Researcher: The target is an EthD domain-containing protein, and the surface our minibinder covers consists of a beta strand, the loops at either end and a neighbouring helical face.

The target sequence: MLGSKPYLLVRASLDPSVMEDFQRWYGEIHLPHMMDIPGIVRAYRTDWTRGGTNWAAFYEFDNEESIQEALASPQARVARLDWERWLPHVSELTVEVYASLSPLPTYHHWN

The starting binder, 76 residues long: DYFDRIPPEYTVYSSTEIIDARDIDIWDILLDAYKEAKRIIKDSGLNLDYIVRVTYDSKLGIFILRSLIWIPKELQ

Structure prediction before any mutation:
Amino acid sequence: MLGSKPYLLVRASLDPSVMEDFQRWYGEIHLPHMMDIPGIVRAYRTDWTRGGTNWAAFYEFDNEESIQEALASPQARVARLDWERWLPHVSELTVEVYASLSPLPTYHHWN
Amino acid sequence: DYFDRIPPEYTVYSSTEIIDARDIDIWDILLDAYKEAKRIIKDSGLNLDYIVRVTYDSKLGIFILRSLIWIPKELQ
């Protein structure tokens, strides 16, 4: 359950015509870059179809103290730049940090 | 949305900001917003939940920044 650890949620509205190539690239290139970020300890990918976005991934931080180090790291910079090739095919890209210490609102776990 | 479904035992401090995306990196906005939320929580002396959200809308060429801090009413 994700309710006790902070996490990063990335959601996107991708052109469906590139989704298969995007998912392959994600597994082969981007996910390893994300896992290189100090403080990122787990990653999940989902077929997010709610709220106008059609793809999502979320990444657990080890703890709240690691969030700033992770986001400011050179590894995070590499991971951010990974998206540049896909931006022409993206109508919306959302990045969220959740530092949850109690029951979360229903949004991120709703299916 | 979190803003629409706040449990009754909480109050929420929230903000929304629209930022022209032409010259600003989404990651910098996220990091700065995170630092500000952390500063507010540290100054409060409480262990509070928070969310920082940055959305890039390519059609409008903007970022939409939303920040949310939940405060249990029992701590007020």

Modeller: The binder's second strand pairs with the target's backbone from Leu93 to Ala99, while its first helix lies against the target around Leu71. Every structure here, like every gain, loss or neutral effect, is a computational estimate rather than a measurement.

Researcher: In the first trial, could leucine in place of Arg53 and valine in place of Trp70 give the binder a tighter hold on the target?

Modeller: No, a looser hold is predicted. Arg53 starts with a salt bridge to the target's Glu96 and rests against its Thr94, while Trp70 touches the target's Pro105. The variant cannot be placed reliably, and the two mutations cannot be judged separately.

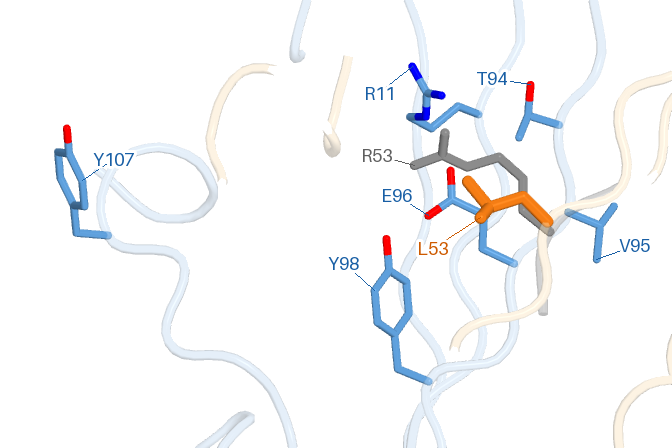
Leucine in place of Arg53, with the old side chain gray, the new one orange and target residues, including Arg11, Thr94 and Glu96, blue. Dashes in these pictures mark polar contacts in a single prediction; the discussion ignores those that don't recur across predictions.

Researcher: How do leucine in place of Tyr2 and tyrosine in place of Leu30 look for binding?

Modeller: Poor; predicted binding deteriorates. Tyr2 lies against the target's Tyr98, Pro105 and Tyr107, and helical Leu30 nestles among the target's Leu71, Val95 and Val97. A bulky ring with a polar tip may fit that hydrophobic patch badly, but there is no dependable pose to check.

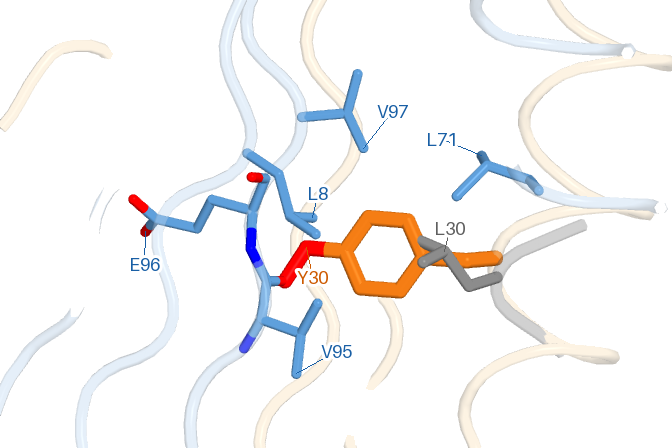
Tyrosine in place of Leu30, beside the target's Leu71, Val95 and Val97.

Researcher: Give a verdict on alanine in place of Trp27: tighter, looser, or the same binding?

Modeller: Looser, by prediction. From the binder's helix, tryptophan spans the target's Leu8, Leu71, Arg80 and Val95, whereas alanine reaches only Arg80. The lost hydrophobic burial probably outweighs a new salt bridge between binder Asp25 and target Arg77.

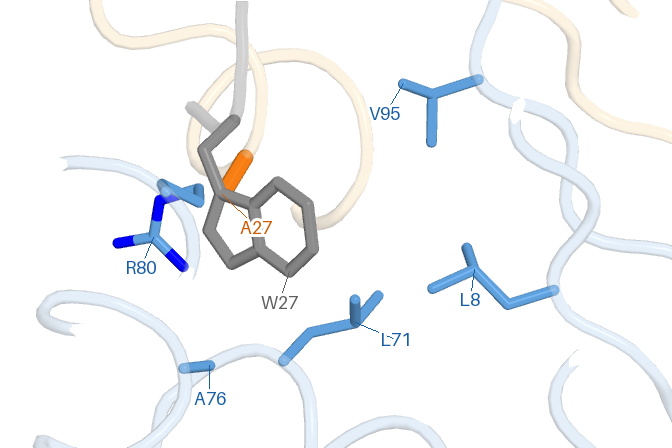
Alanine in place of Trp27, with the target's Leu8, Leu71, Arg80 and Val95.

Researcher: Is binding better with leucine in place of Asp25 and alanine in place of Asp49, or not?

Modeller: It's predicted to be far worse. Both aspartates sit in loops: Asp25 pairs with the charge of target Arg80, and Asp49 hydrogen-bonds to target Ser102. Nonpolar side chains can do neither, which may explain the drop, though the variant's placement is uncertain.

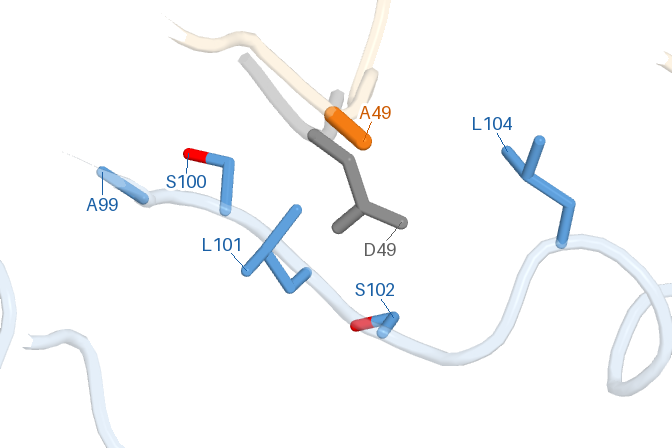
Alanine in place of Asp49, near the target's Ser100, Leu101 and Ser102.

Researcher: Rate tryptophan in place of Tyr2 with phenylalanine in place of Val54: helps, hurts, or neutral?

Modeller: Hurts predicted binding badly. Val54 sits in the pairing strand, its backbone hydrogen-bonded to the target's Val95. A ring there might crowd the pairing, but no trustworthy pose emerges, and the tryptophan could also contribute.

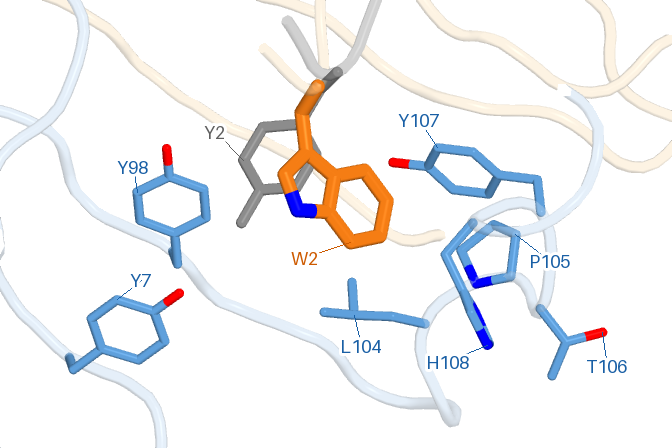
Tryptophan in place of Tyr2, near the target's Tyr98, Pro105 and Tyr107.

Researcher: Could proline in place of Ser58 and phenylalanine in place of Trp70 tighten the hold?

Modeller: Yes, a tighter hold is predicted, and this becomes the current lead. Proline gives up serine's hydrogen bonds to the target's Val90 and Ser91 but still rests on the latter. Phenylalanine, in the third strand, loses the contact with target Pro105, while binder Tyr10 gains one with target Leu104. These contacts hardly explain the improvement; perhaps proline usefully stiffens its loop.

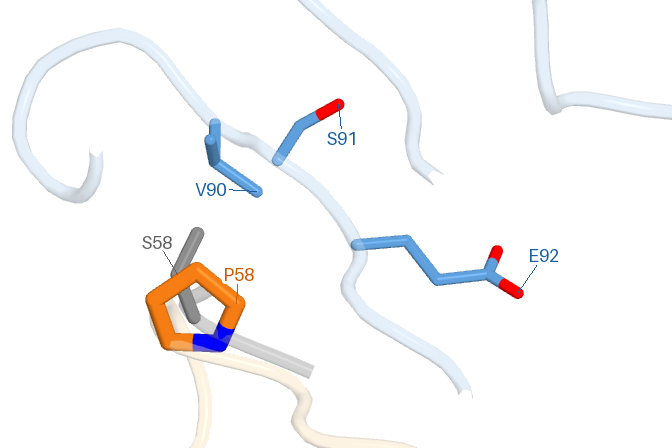
Proline in place of Ser58, beside the target's Val90, Ser91 and Glu92.

Researcher: On that lead, how do isoleucine in place of Val52 and tyrosine in place of Phe70 look?

Modeller: Unremarkable, with predicted binding about unchanged, so neither is kept. Isoleucine preserves the backbone hydrogen bond to target Val97, and neither ring at position 70 touches the target steadily. Both mutations are conservative, and contacts gained and lost elsewhere may cancel out.

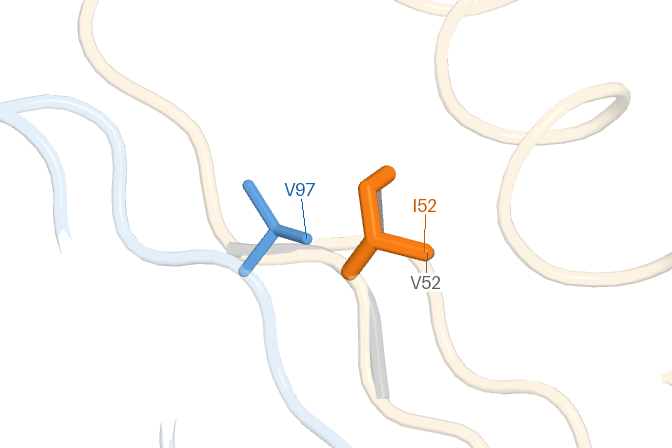
Isoleucine in place of Val52, beside the target's Val97.

Researcher: What is the verdict on isoleucine in place of Arg53 with leucine in place of Pro58?

Modeller: Much looser, by prediction. Leucine extends the loop's contacts to the target's Leu87 and Val90, but isoleucine forfeits the salt bridge to target Glu96 and the contact with target Thr94. Those losses plausibly dominate, although this trial does not isolate them.

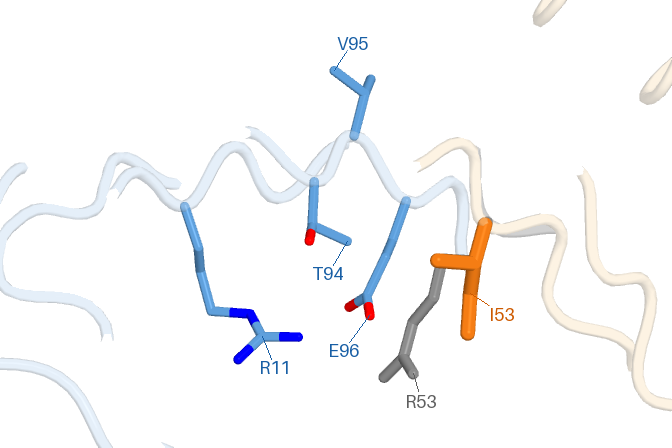
Isoleucine in place of Arg53, with the target's Arg11, Thr94 and Glu96.

Researcher: Is binding better with glycine in place of Ala33, or not?

Modeller: Better, yes, as modelled, and glycine joins the current lead. Neither residue makes steady contact with the target. Elsewhere, binder Trp27 gains contacts with the target's Ala76 and Val95, and binder Val54 settles against that same valine, while binder Tyr10 leaves target Leu104. Glycine usually destabilizes helices, but here it may let the helix seat differently.

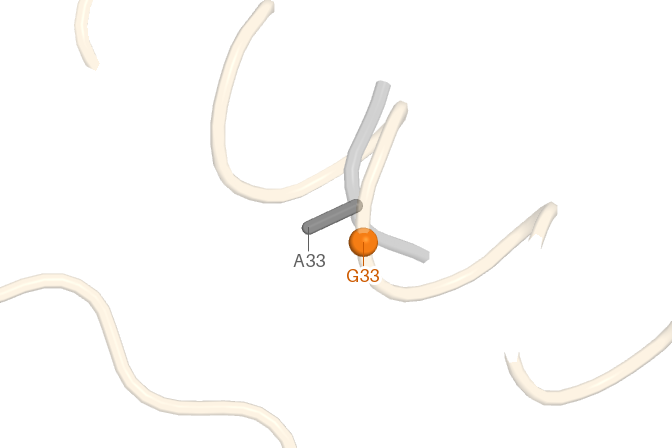
Glycine in place of Ala33, with no target residue close enough to be drawn.

Researcher: How would you rate isoleucine in place of Leu48?

Modeller: It hurts predicted binding. This loop leucine only grazes the target's Leu101, and isoleucine has no lasting contact, while binder Tyr10 regains target Leu104. Such small differences leave the decline unexplained.

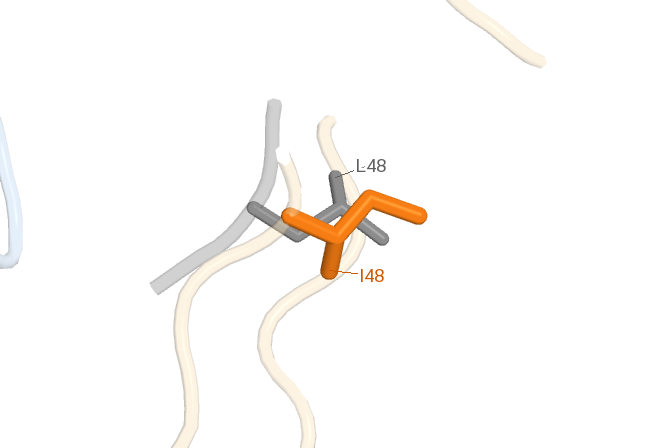
Isoleucine in place of Leu48, with no target residue near enough to show.

Researcher: Could valine in place of Asp49 and glutamate in place of Arg53 give a tighter hold?

Modeller: No, a far looser hold is expected. Valine keeps the contact with target Ser100. Glutamate forms a salt bridge with target Arg11 but puts negative charge beside target Glu96, arginine's former partner. The binder shifts, and its Trp27 and Val54 lose their packing against target Val95. Repulsion may outweigh the new attraction.

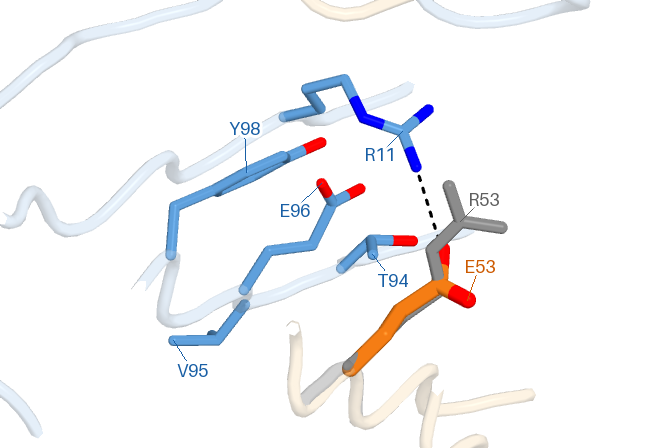
Glutamate in place of Arg53, with the target's Arg11, Thr94 and Glu96.

Researcher: How do tryptophan in place of Tyr2 and glutamate in place of Leu31 look for binding?

Modeller: Poor; computed binding weakens. Tryptophan still meets target Tyr98. In the helix, Leu31 covers the target's Gln68, Leu71 and Ala72, whereas glutamate offers only a hydrogen bond to that glutamine. Trading hydrophobic cover for a charge is a likely cost, though either mutation could matter.

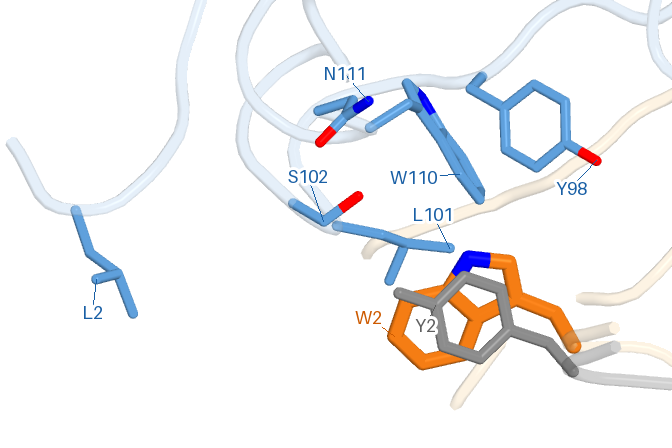
Tryptophan in place of Tyr2, near the target's Tyr98, Leu101 and Trp110.

Researcher: Your verdict on tyrosine in place of Leu48 with arginine in place of Val54?

Modeller: Far looser, in the predictions. Tyrosine, like leucine, just brushes target Leu101. Arginine keeps the backbone bond to target Val95 but loses the packing against it, and the binder moves. A long, charged side chain probably suits this hydrophobic spot poorly.

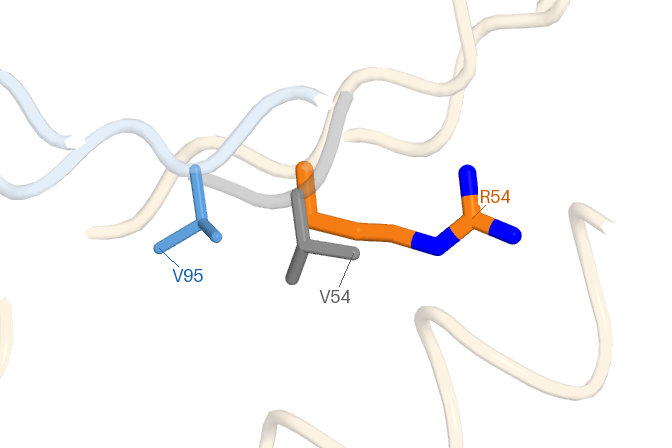
Arginine in place of Val54, beside the target's Val95.

Researcher: Is binding better with tyrosine in place of Arg53 on its own?

Modeller: No, it's modelled as far worse. Tyrosine still lies against the target's Thr94 and Glu96 but cannot form the salt bridge, and binder Tyr2 hydrogen-bonds to that glutamate instead. Some packing elsewhere goes too. This trial isolates position 53 and suggests that its positive charge matters, even with target Arg11 nearby.

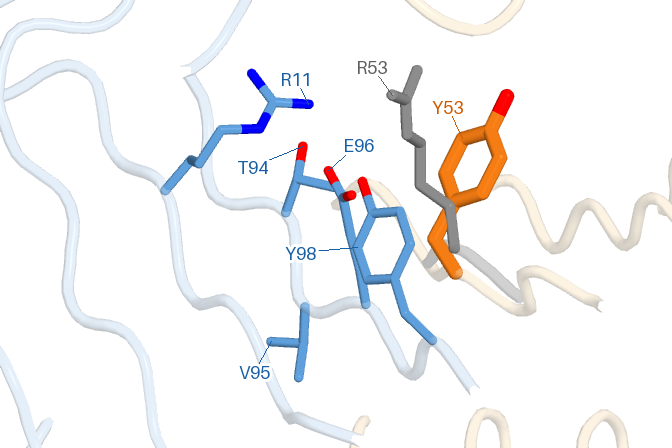
Tyrosine in place of Arg53, with the target's Arg11, Thr94 and Glu96.

Researcher: Rate proline in place of Leu30 with glutamate in place of Thr55.

Modeller: Hurts severely, by prediction. Leu30 fills a hydrophobic patch, while Thr55, in the pairing strand, hydrogen-bonds to target Thr94 and touches target Glu92. Proline could disrupt the helix and glutamate could repel Glu92, but without a reliable pose both ideas are conjecture.

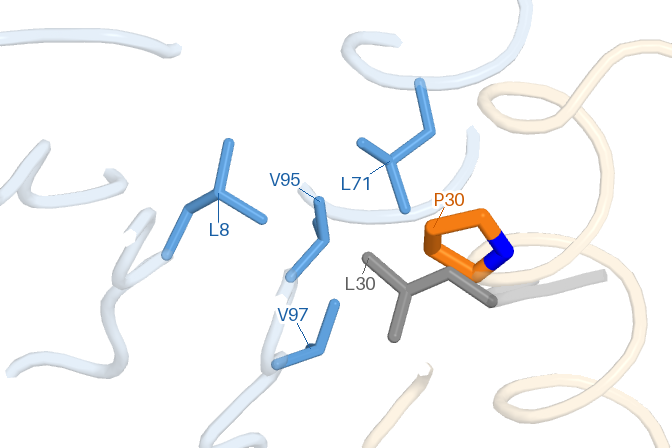
Proline in place of Leu30, with the target's Leu71, Val95 and Val97.

Researcher: Could histidine in place of Glu9 and tyrosine in place of Val54 strengthen the hold?

Modeller: No, the computed hold is much looser. Loop position 9 has no steady target contact either way. Tyrosine retains both bond and packing with target Val95, but the binder shifts: its Leu30 leaves the target's Leu71 and Val97, and its Trp27 leaves target Val95. The larger ring may be prying the helix away.

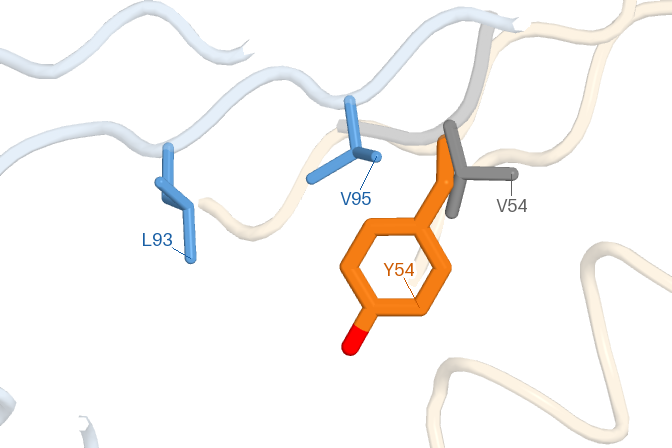
Tyrosine in place of Val54, beside the target's Leu93 and Val95.

Researcher: How does proline in place of Leu30 look by itself?

Modeller: Very poor; predicted binding falls sharply. Of the target's Leu71, Val95 and Val97, proline keeps only Val95. The pose changes, and binder Trp27 loses the target's Leu8, Leu71 and Ala76. Proline lacks both leucine's reach and the backbone hydrogen a helix needs, so the damage probably spreads to its neighbours.

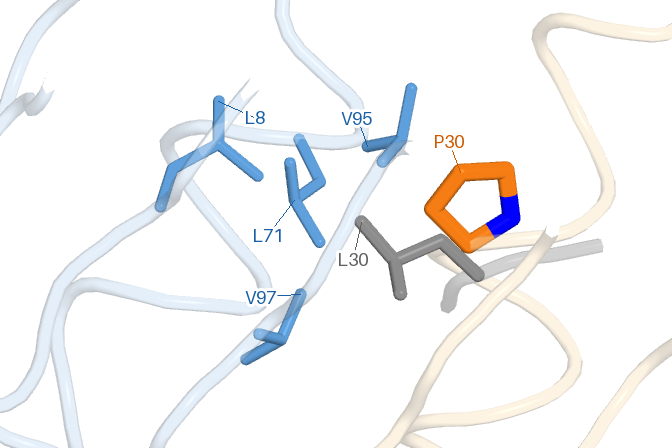
Proline in place of Leu30, near the target's Leu8, Leu71, Val95 and Val97.

Researcher: Give a verdict on valine in place of Tyr34 with histidine in place of Lys35.

Modeller: Tighter, as predicted, and both are kept. Tyrosine hydrogen-bonds to the backbone of target Glu64 and touches target Ile67; valine instead meets the target's Gln68 and Val97. Histidine keeps lysine's contact with target Gln68 and adds a hydrogen bond, and binder Lys38 now bonds to that glutamine too. The smaller valine may let the helix settle closer, but the credit belongs to the pair.

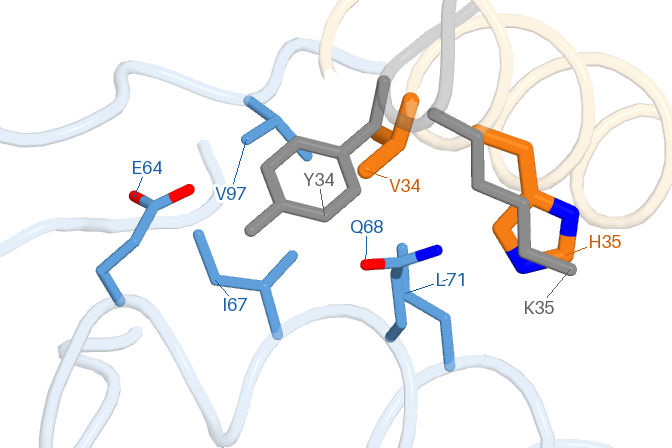
Valine in place of Tyr34 and histidine in place of Lys35, with the target's Glu64, Ile67, Gln68 and Val97.

Researcher: Which design ranks highest overall?

Modeller: The one carrying Gly33, Val34, His35, Pro58 and Phe70. It is predicted to bind far better than the start, with a confidently modelled interface.

Its sequence: DYFDRIPPEYTVYSSTEIIDARDIDIWDILLDGVHEAKRIIKDSGLNLDYIVRVTYDPKLGIFILRSLIFIPKELQ

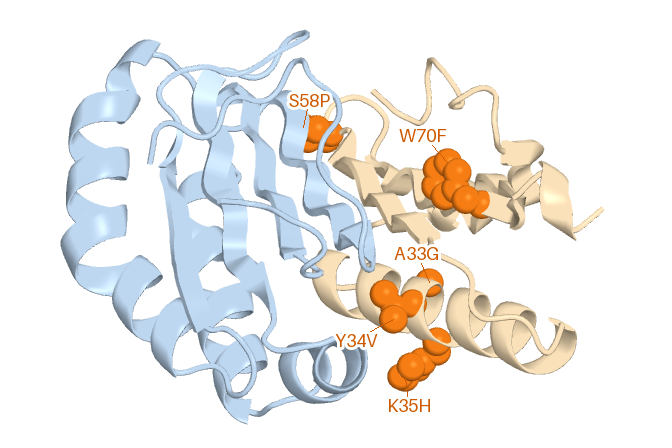
The whole final complex, with the target pale blue, the binder pale orange and the side chains that differ from the start as orange spheres.

Researcher: So what does this target want from a binder?

Modeller: The predictions favor a paired strand beside a hydrophobic helix face. In the binder's strand, Tyr50, Val52, Val54 and Tyr56 supply the backbone bonds, with arginine preferred at 53 to meet target Glu96 and a compact hydrophobic side chain at 54. In its helix, large Trp27 and aliphatic Leu30 and Leu31 cover the patch around target Leu71. Further along, the predictions favor a small hydrophobic residue at 34 together with hydrogen-bonding side chains at 35 and 38 facing target Gln68. Binder Gly33 seems to help indirectly, and its Pro58 and Phe70 are supported as a pair.

The predictions argue against replacing the binder's Arg53, shrinking its Trp27 or putting proline at 30. Less certainly, since those mutations come in pairs, they also disfavor bulky or charged side chains at 54, glutamate at 31 and making both loop positions 25 and 49 nonpolar.